Target, a bacterial glycosyltransferase subfamily 4-like N-terminal domain-containing protein: MKNKKIIIIASAIFPFQSPRANRATELAKEFGKQGHDVTIYGVLGDYDYSVFEAKNNVKVKNIEKMTFATLNSDNSGKETFLNKILRRLLGRWLEFPNIEFMFKMTKILKKEKGTDMLISIAYPHPIHWGCALAKARMGVKFPKLWVADCGDPYMGNPIETPVFYFKYIEKWFCRNVDYITIPIEEGRSAYYSDFRDKIKVIPQGFDFDLVRIDSKEPNNEVPTFIYSGVFYQGVRDPRVFLDYLSKVLINFKFIIYTQSKDILEPYKSKLGEKLIIKDYVTREELLVELAKADFLVNFENGNAVQSPSKLIDYALAKRPIMSVSSFAIDEDNIERFLKGDYSGKLEVHNIDQYDIRNVADKFISLSSGDLLK

Starting design, a minibinder of 74 residues: MSIRILFFTNEELRLELDNGDILDFDVLDIQQGFNFENGRFIYEVLVKDKDGKRYVVIIEYDRRDRPRVDIKKL

The predicted pose of the binder on its target:
């Protein structure tokens, strides 16, 4: 693929952690690793980005002169009751303070000559409005392709519908953008019908660490299985499973990498040498150990939530995954796994769609489609 | 009771309670939960306070990207 000049604009980026910050950061890192000319903009603190920039081949730039939409989470003092009311009213009716982003995008984009692809990231949506304004002001100097990434719909948001006059801004932004990216197909219907053909589904990308793991089949003397993670009562709770294991007659070895050791304490005497409790290790060290197990254990927490980062690591270890409910175990499935019958393993379908390499390629391919027209 | 996130990185989590108190944690691990049906993320953050006590901080984001925070003692 031909190298591109790419500009990413988000409200927050590395080192902050949030769905939008992680989205922007992972895209920038992967585009930089692929050799693209990448600049990522965010509202920056005092962090020294020189290491991040060198490691990832990315330029980091601040969205300058933000007065109100600085670090919304940076308010360390008590806020008065009146100020809380005023903040909510201004936020509801004016998109304050985030409306400030709208008026910063033209200045940013005028500094960036010859941009092949602009990716604007919402929340907050005033970033997209600012890019639409920049397009109107810059004409042919505006980026060749504009992709607006939306974690959630704005006007079609099911939990909080913006004030009615914001529909005009959304329709205006949608007329001007080339593509709108959303994380799941089900979000398409939340957009006005005239613009649904601009919608592309591109999921969140995760870094699939490509450290090679020895693929040699494990040769353990007894069934050996591993869990890595936290436990907490009532949600991710090992006790029903451990109670069952205390009654199992065959020998086994259950290795647990966890910082949640107190909940395990009663089981040390019950299970003896069968239960091995270890502190966390590095991800690279953990992956090597996971690959040595006969199977891996995943605890479900009662809804459809999966942990993509852990599930990705388990998938990379290439061992069968036994999924266990915290509240009700499937004894027959556990017995099958202990006997080496993995027919009841968790099937992880299409995990590759979440590989940041594939996610980044989907963004790049949007520019190739435009060349054919 | 609402808990605000003042600062959240791979090394540090700082929260503000409704009464203005600040909780400052070292981050030991972050697990990103993902609901395949609705595309929502949940952050399960293993943390340690200054006294060495450990907690799991569960951070869910609503459809307006507003965090909801729950703290569970380990």

The site combines target loops, including Phe14 to Ser18 and the stretch around Asp152 and Glu160, with helical residues such as Pro19 and Tyr354. The binder meets it mainly through its strands. All structures and binding outcomes here come from computation, not measurement. Each trial is compared with the reference, the best design up to that point.

Trial 1 swaps leucine 46 to serine, and predicted binding is essentially unchanged. On the binder's fourth strand, the leucine rests against the target's Gln259 and Tyr280, while the small serine only grazes the target's Val230. Binder Gln31 gains a hydrogen bond to target Ser309, which may help offset the lost packing. The starting design remains the reference.

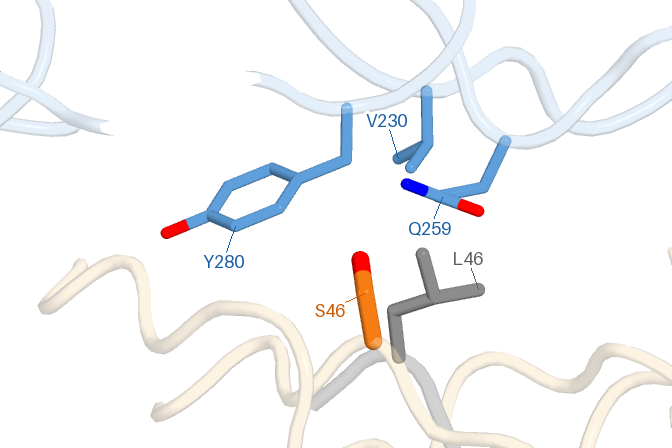
Leucine 46 to serine near target Val230, Gln259 and Tyr280, with the old side chain gray, the new one orange and target residues blue. These views use one predicted model apiece and draw its polar contacts as dashes; the discussion ignores those that don't recur across predictions.

Trial 2 combines glutamine 31 to methionine, glutamate 44 to leucine, isoleucine 58 to leucine and tyrosine 61 to glutamine. It comes out far behind in the prediction, adopts a different pose and is dropped. Binder Glu44 has a hydrogen bond to target Tyr232 and a salt bridge with Arg236; leucine can only pack against Tyr232. Binder position 61 loses its hold on target Ser18 and Pro19. New nonpolar contacts from binder Met31 and Leu58 apparently fail to compensate, though no single swap can be blamed.

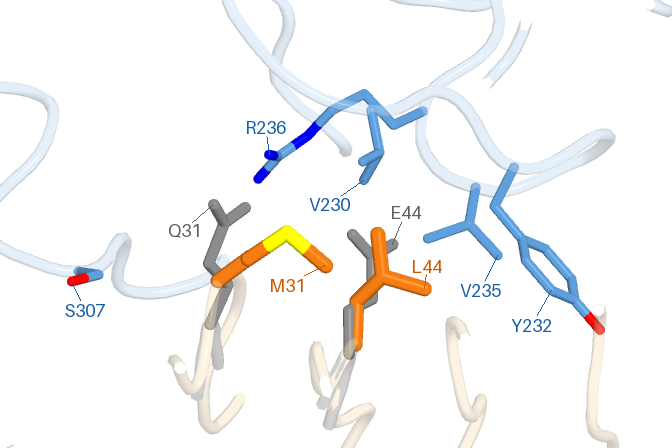
Glutamate 44 to leucine and glutamine 31 to methionine near target Val230, Tyr232 and Arg236, with the old binder overlaid on the new pose.

Trial 3 changes asparagine 10 to valine, and predicted binding is improved. In the loop after the binder's first strand, asparagine only brushes the target's Pro15 and Gln17. Valine nestles against target Phe14 and Gln17 and forms a backbone-to-backbone hydrogen bond with Pro15. Its branched, nonpolar side chain probably suits the aromatic neighbor and helps seat the backbone. This design becomes the reference.

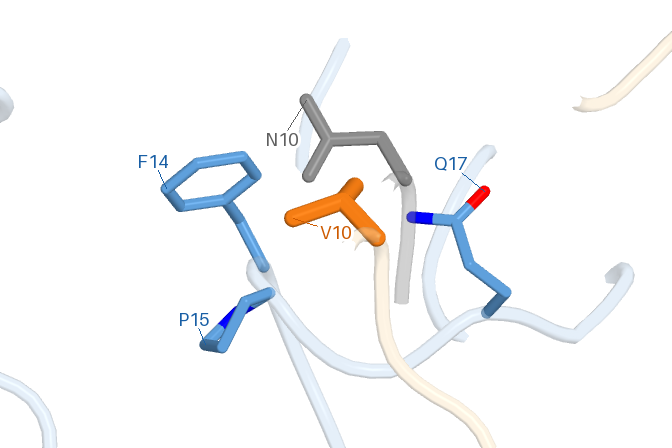
Asparagine 10 to valine beside target Phe14, Pro15 and Gln17.

In trial 4, arginine 63 to tyrosine is predicted to be damaging. On the binder's fifth strand, the arginine forms a salt bridge with target Asp152, bonds to Asn157 through the backbone and lies against Pro158 and Ile159. Tyrosine trades all this for contact with target Ile184. A neutral ring seems a poor substitute for a positive charge beside this acidic loop, and the reference stays.

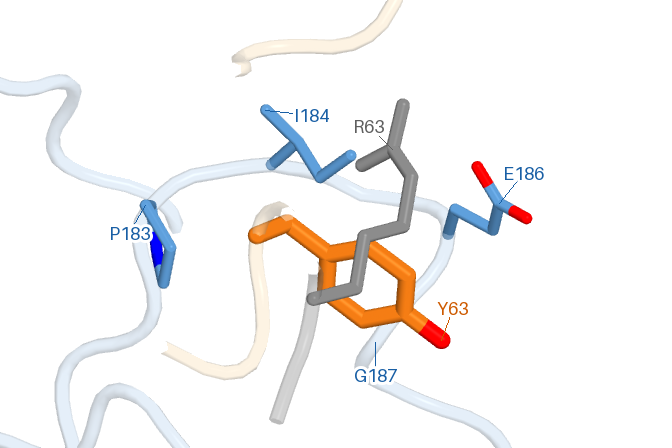
Arginine 63 to tyrosine near target Pro183 and Ile184, with the old binder overlaid on the new pose.

Trial 5 takes arginine 4 to tyrosine, threonine 9 to phenylalanine, phenylalanine 36 to tryptophan and arginine 64 to tyrosine. The set comes out behind in the prediction and is not kept. Binder Tyr4 finds no lasting partner, Phe9 gives up target Pro15, and Trp36 exchanges target Leu311 for Val348. Binder position 64 loses its hydrogen bond to target Tyr123, and binder Arg40 its salt bridge with Asp152. The larger rings may cost more in polar contacts than they return in packing.

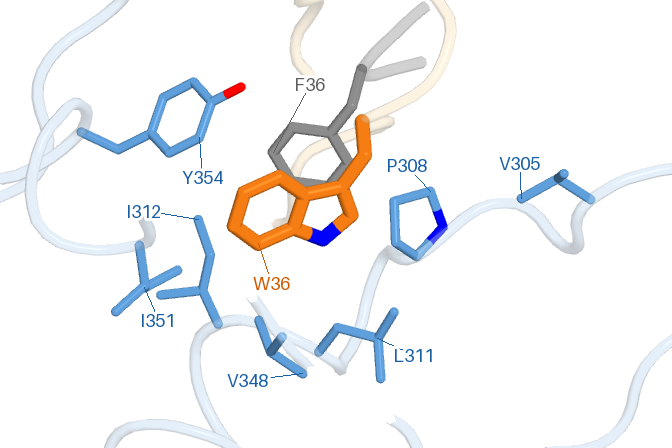
Phenylalanine 36 to tryptophan among target Leu311, Val348, Ile351 and Tyr354.

Trial 6 swaps phenylalanine 8 to tyrosine, asparagine 19 to phenylalanine, glycine 20 to threonine and lysine 72 to leucine. Predicted binding is sharply reduced, and the variant, which cannot be placed reliably, is discarded. Of these binder residues, only Phe8 is well engaged in the reference, pairing its backbone with target Gln17 and leaning on it. Replacing a flexible glycine could also strain the binder's fold, but the contacts cannot settle the cause.

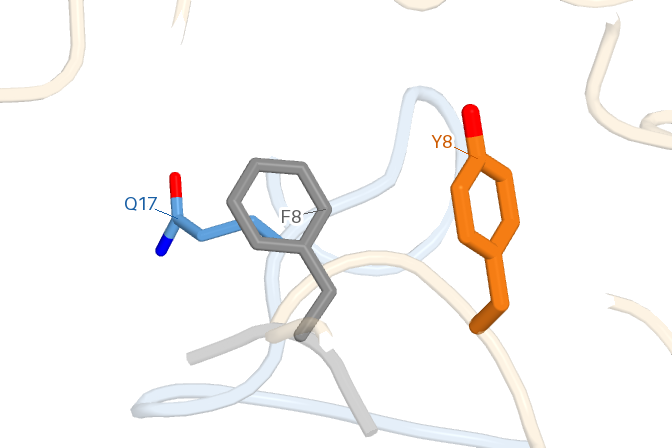
Phenylalanine 8 to tyrosine beside target Gln17, with the variant overlaid on the earlier pose.

Trial 7 brings together glutamate 16 to leucine, glycine 20 to threonine, phenylalanine 41 to serine and tyrosine 43 to threonine. This is predicted to be severely damaging; again no dependable pose emerges, and the reference holds. Binder Phe41 normally covers target Pro19, Gln204 and Phe206, while Tyr43 hydrogen-bonds to target Asn22 and the Ser18 backbone. Small polar replacements would probably leave a gap there. However, the glycine swap is shared with trial 6 and could contribute to both outcomes.

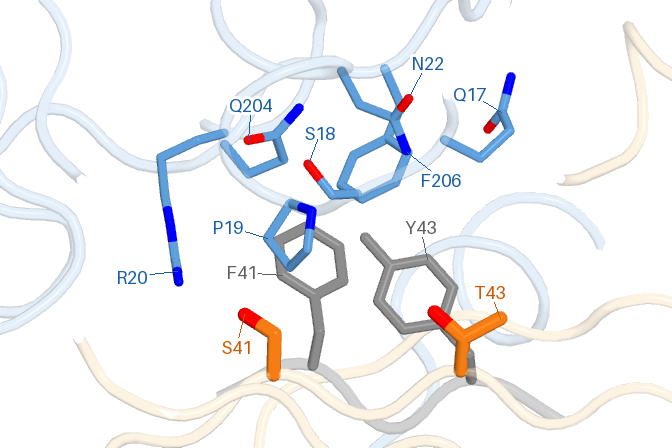
Phenylalanine 41 to serine and tyrosine 43 to threonine near target Ser18, Pro19, Asn22, Gln204 and Phe206.

Trial 8 changes phenylalanine 34 to leucine, phenylalanine 41 to leucine, isoleucine 58 to phenylalanine and arginine 64 to methionine. It comes out ahead in the prediction and becomes the reference, with a shifted pose. Both binder leucines keep contact with target Phe206, and Leu34 adds Ile312. Binder position 58 moves from target Tyr232 to Val230. In the binder's loop, Met64 leaves the arginine's contacts around target Ile159 and settles among Pro19, Arg20, Tyr123, Gly151 and Asp152, with a backbone hydrogen bond to Asp152. A flexible, uncharged chain plausibly fits this niche, but credit belongs to the swaps as a group.

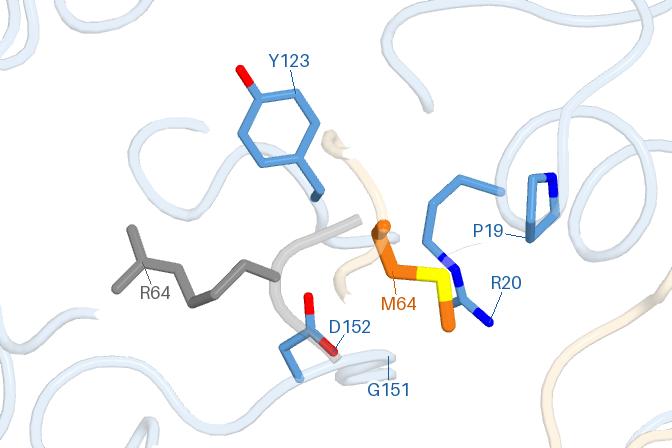
Arginine 64 to methionine among target Pro19, Arg20, Tyr123, Gly151 and Asp152, with the old binder overlaid on the new pose.

Trial 9 tests phenylalanine 8 to serine, valine 56 to glutamine, methionine 64 to lysine and leucine 74 to histidine. Predicted binding is greatly reduced, and the swaps are set aside. As the pose shifts, binder position 8 abandons target Gln17 for the Ile159 backbone. Binder Gln56 loses the valine's packing on target Gln259 and Tyr280, Lys64 holds nothing steadily, and His74 makes only glancing contact. Making several nonpolar anchors polar at once probably unseats the binder.

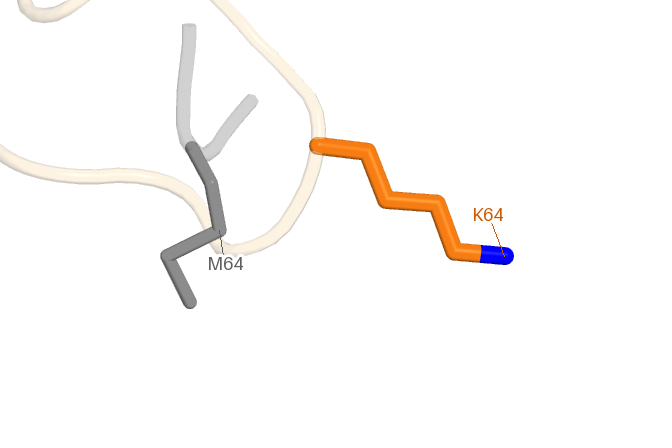
Methionine 64 to lysine, with the old binder overlaid on the new pose and no target residue near enough to draw.

In trial 10, leucine 34 to arginine falls far behind in the prediction. From the binder's third strand, leucine sits among target Phe206, Ile312 and Tyr354. Arginine keeps the aromatic contacts and hydrogen-bonds to the target's Gln204 backbone, but loses Ile312, as does nearby binder Phe36. Binder Arg40 also loses its salt bridge. Placing a charge in this greasy patch likely costs more than the new bond repays, so leucine stays.

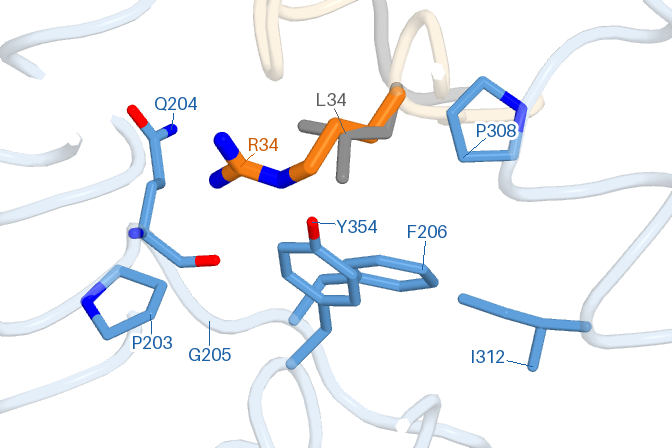
Leucine 34 to arginine among target Gln204, Phe206, Ile312 and Tyr354.

Trial 11 swaps tyrosine 61 to leucine, and predicted binding is reduced. The leucine still touches target Pro19 and adds Ser18, so its own contacts do not explain the result. Nearby, binder Arg63 loses target Ile159 and its salt bridge with Glu160, suggesting that the tyrosine helps position this strand. Tyrosine is retained.

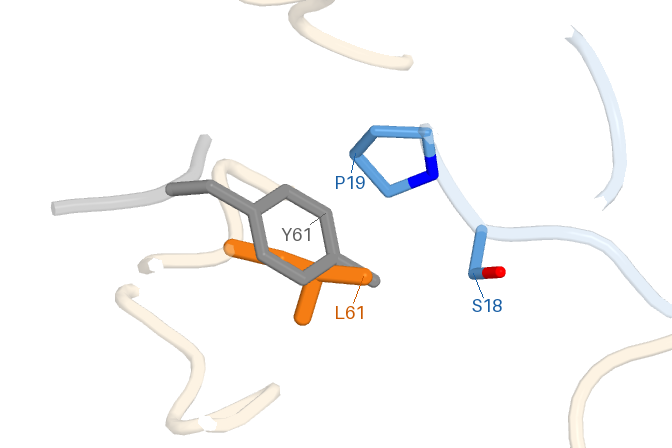
Tyrosine 61 to leucine beside target Ser18 and Pro19.

In trial 12, aspartate 62 to glutamate is predicted to be tolerated, with no clear gain. The longer side chain keeps its charge and turns a glancing touch on target Ile159 into packing. Binder Glu44 gains a salt bridge with target Arg236, while binder Asp29 loses its hydrogen bond to Tyr280. These changes may roughly cancel, and the reference stands.

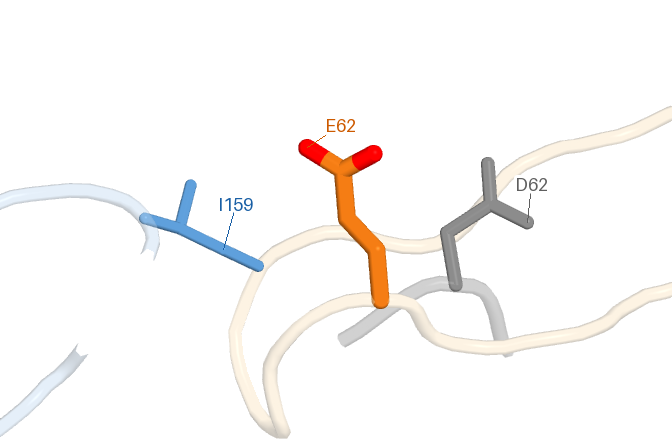
Aspartate 62 to glutamate beside target Ile159.

Trial 13 changes arginine 14 to serine, leaving predicted binding about unchanged. Neither side chain makes a lasting target contact from the binder's second strand, which probably explains the indifference. The swap is not carried forward.

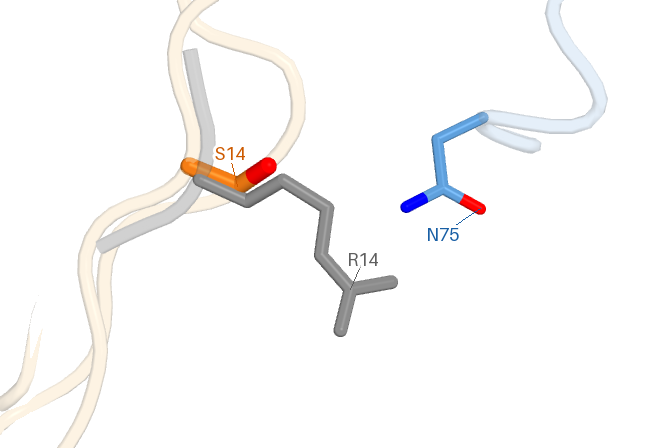
Arginine 14 to serine near target Asn75.

The best design is that of trial 8, which comes out far ahead of the start in the prediction and has a confidently modelled interface. It carries Val10, Leu34, Leu41, Phe58 and Met64.

Final design: MSIRILFFTVEELRLELDNGDILDFDVLDIQQGLNFENGRLIYEVLVKDKDGKRYVVFIEYDRMDRPRVDIKKL

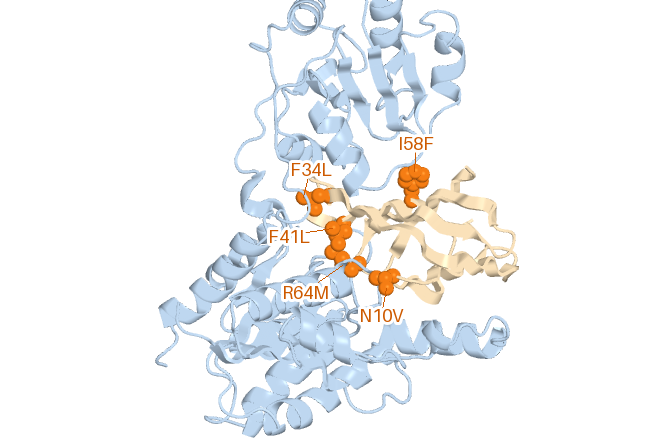
The final complex, with the target pale blue, the binder pale orange and side chains that differ from the start as orange spheres.

For this target, the predictions favor backbone pairing with its Pro15 and Gln17, supported by binder Phe8 and a compact nonpolar residue at 10. They favor hydrophobic side chains at binder 34, 36 and 41, facing the target's Phe206, Ile312 and Tyr354, and tyrosines at 43 and 61 beside its Pro19. Near the target's Asp152 and Glu160, the preferred design places arginines at binder 40, 63 and 66. It also has methionine at 64 and phenylalanine at 58, though the evidence for these, as for Leu41, comes only from combined swaps.

Binder positions 14, 46 and 62 appear to allow some freedom. The predictions argue against a positive charge at 34, tyrosine at 63 and leucine at 61. Less certainly, they disfavor replacing Gly20 with threonine or making several nonpolar anchors polar together.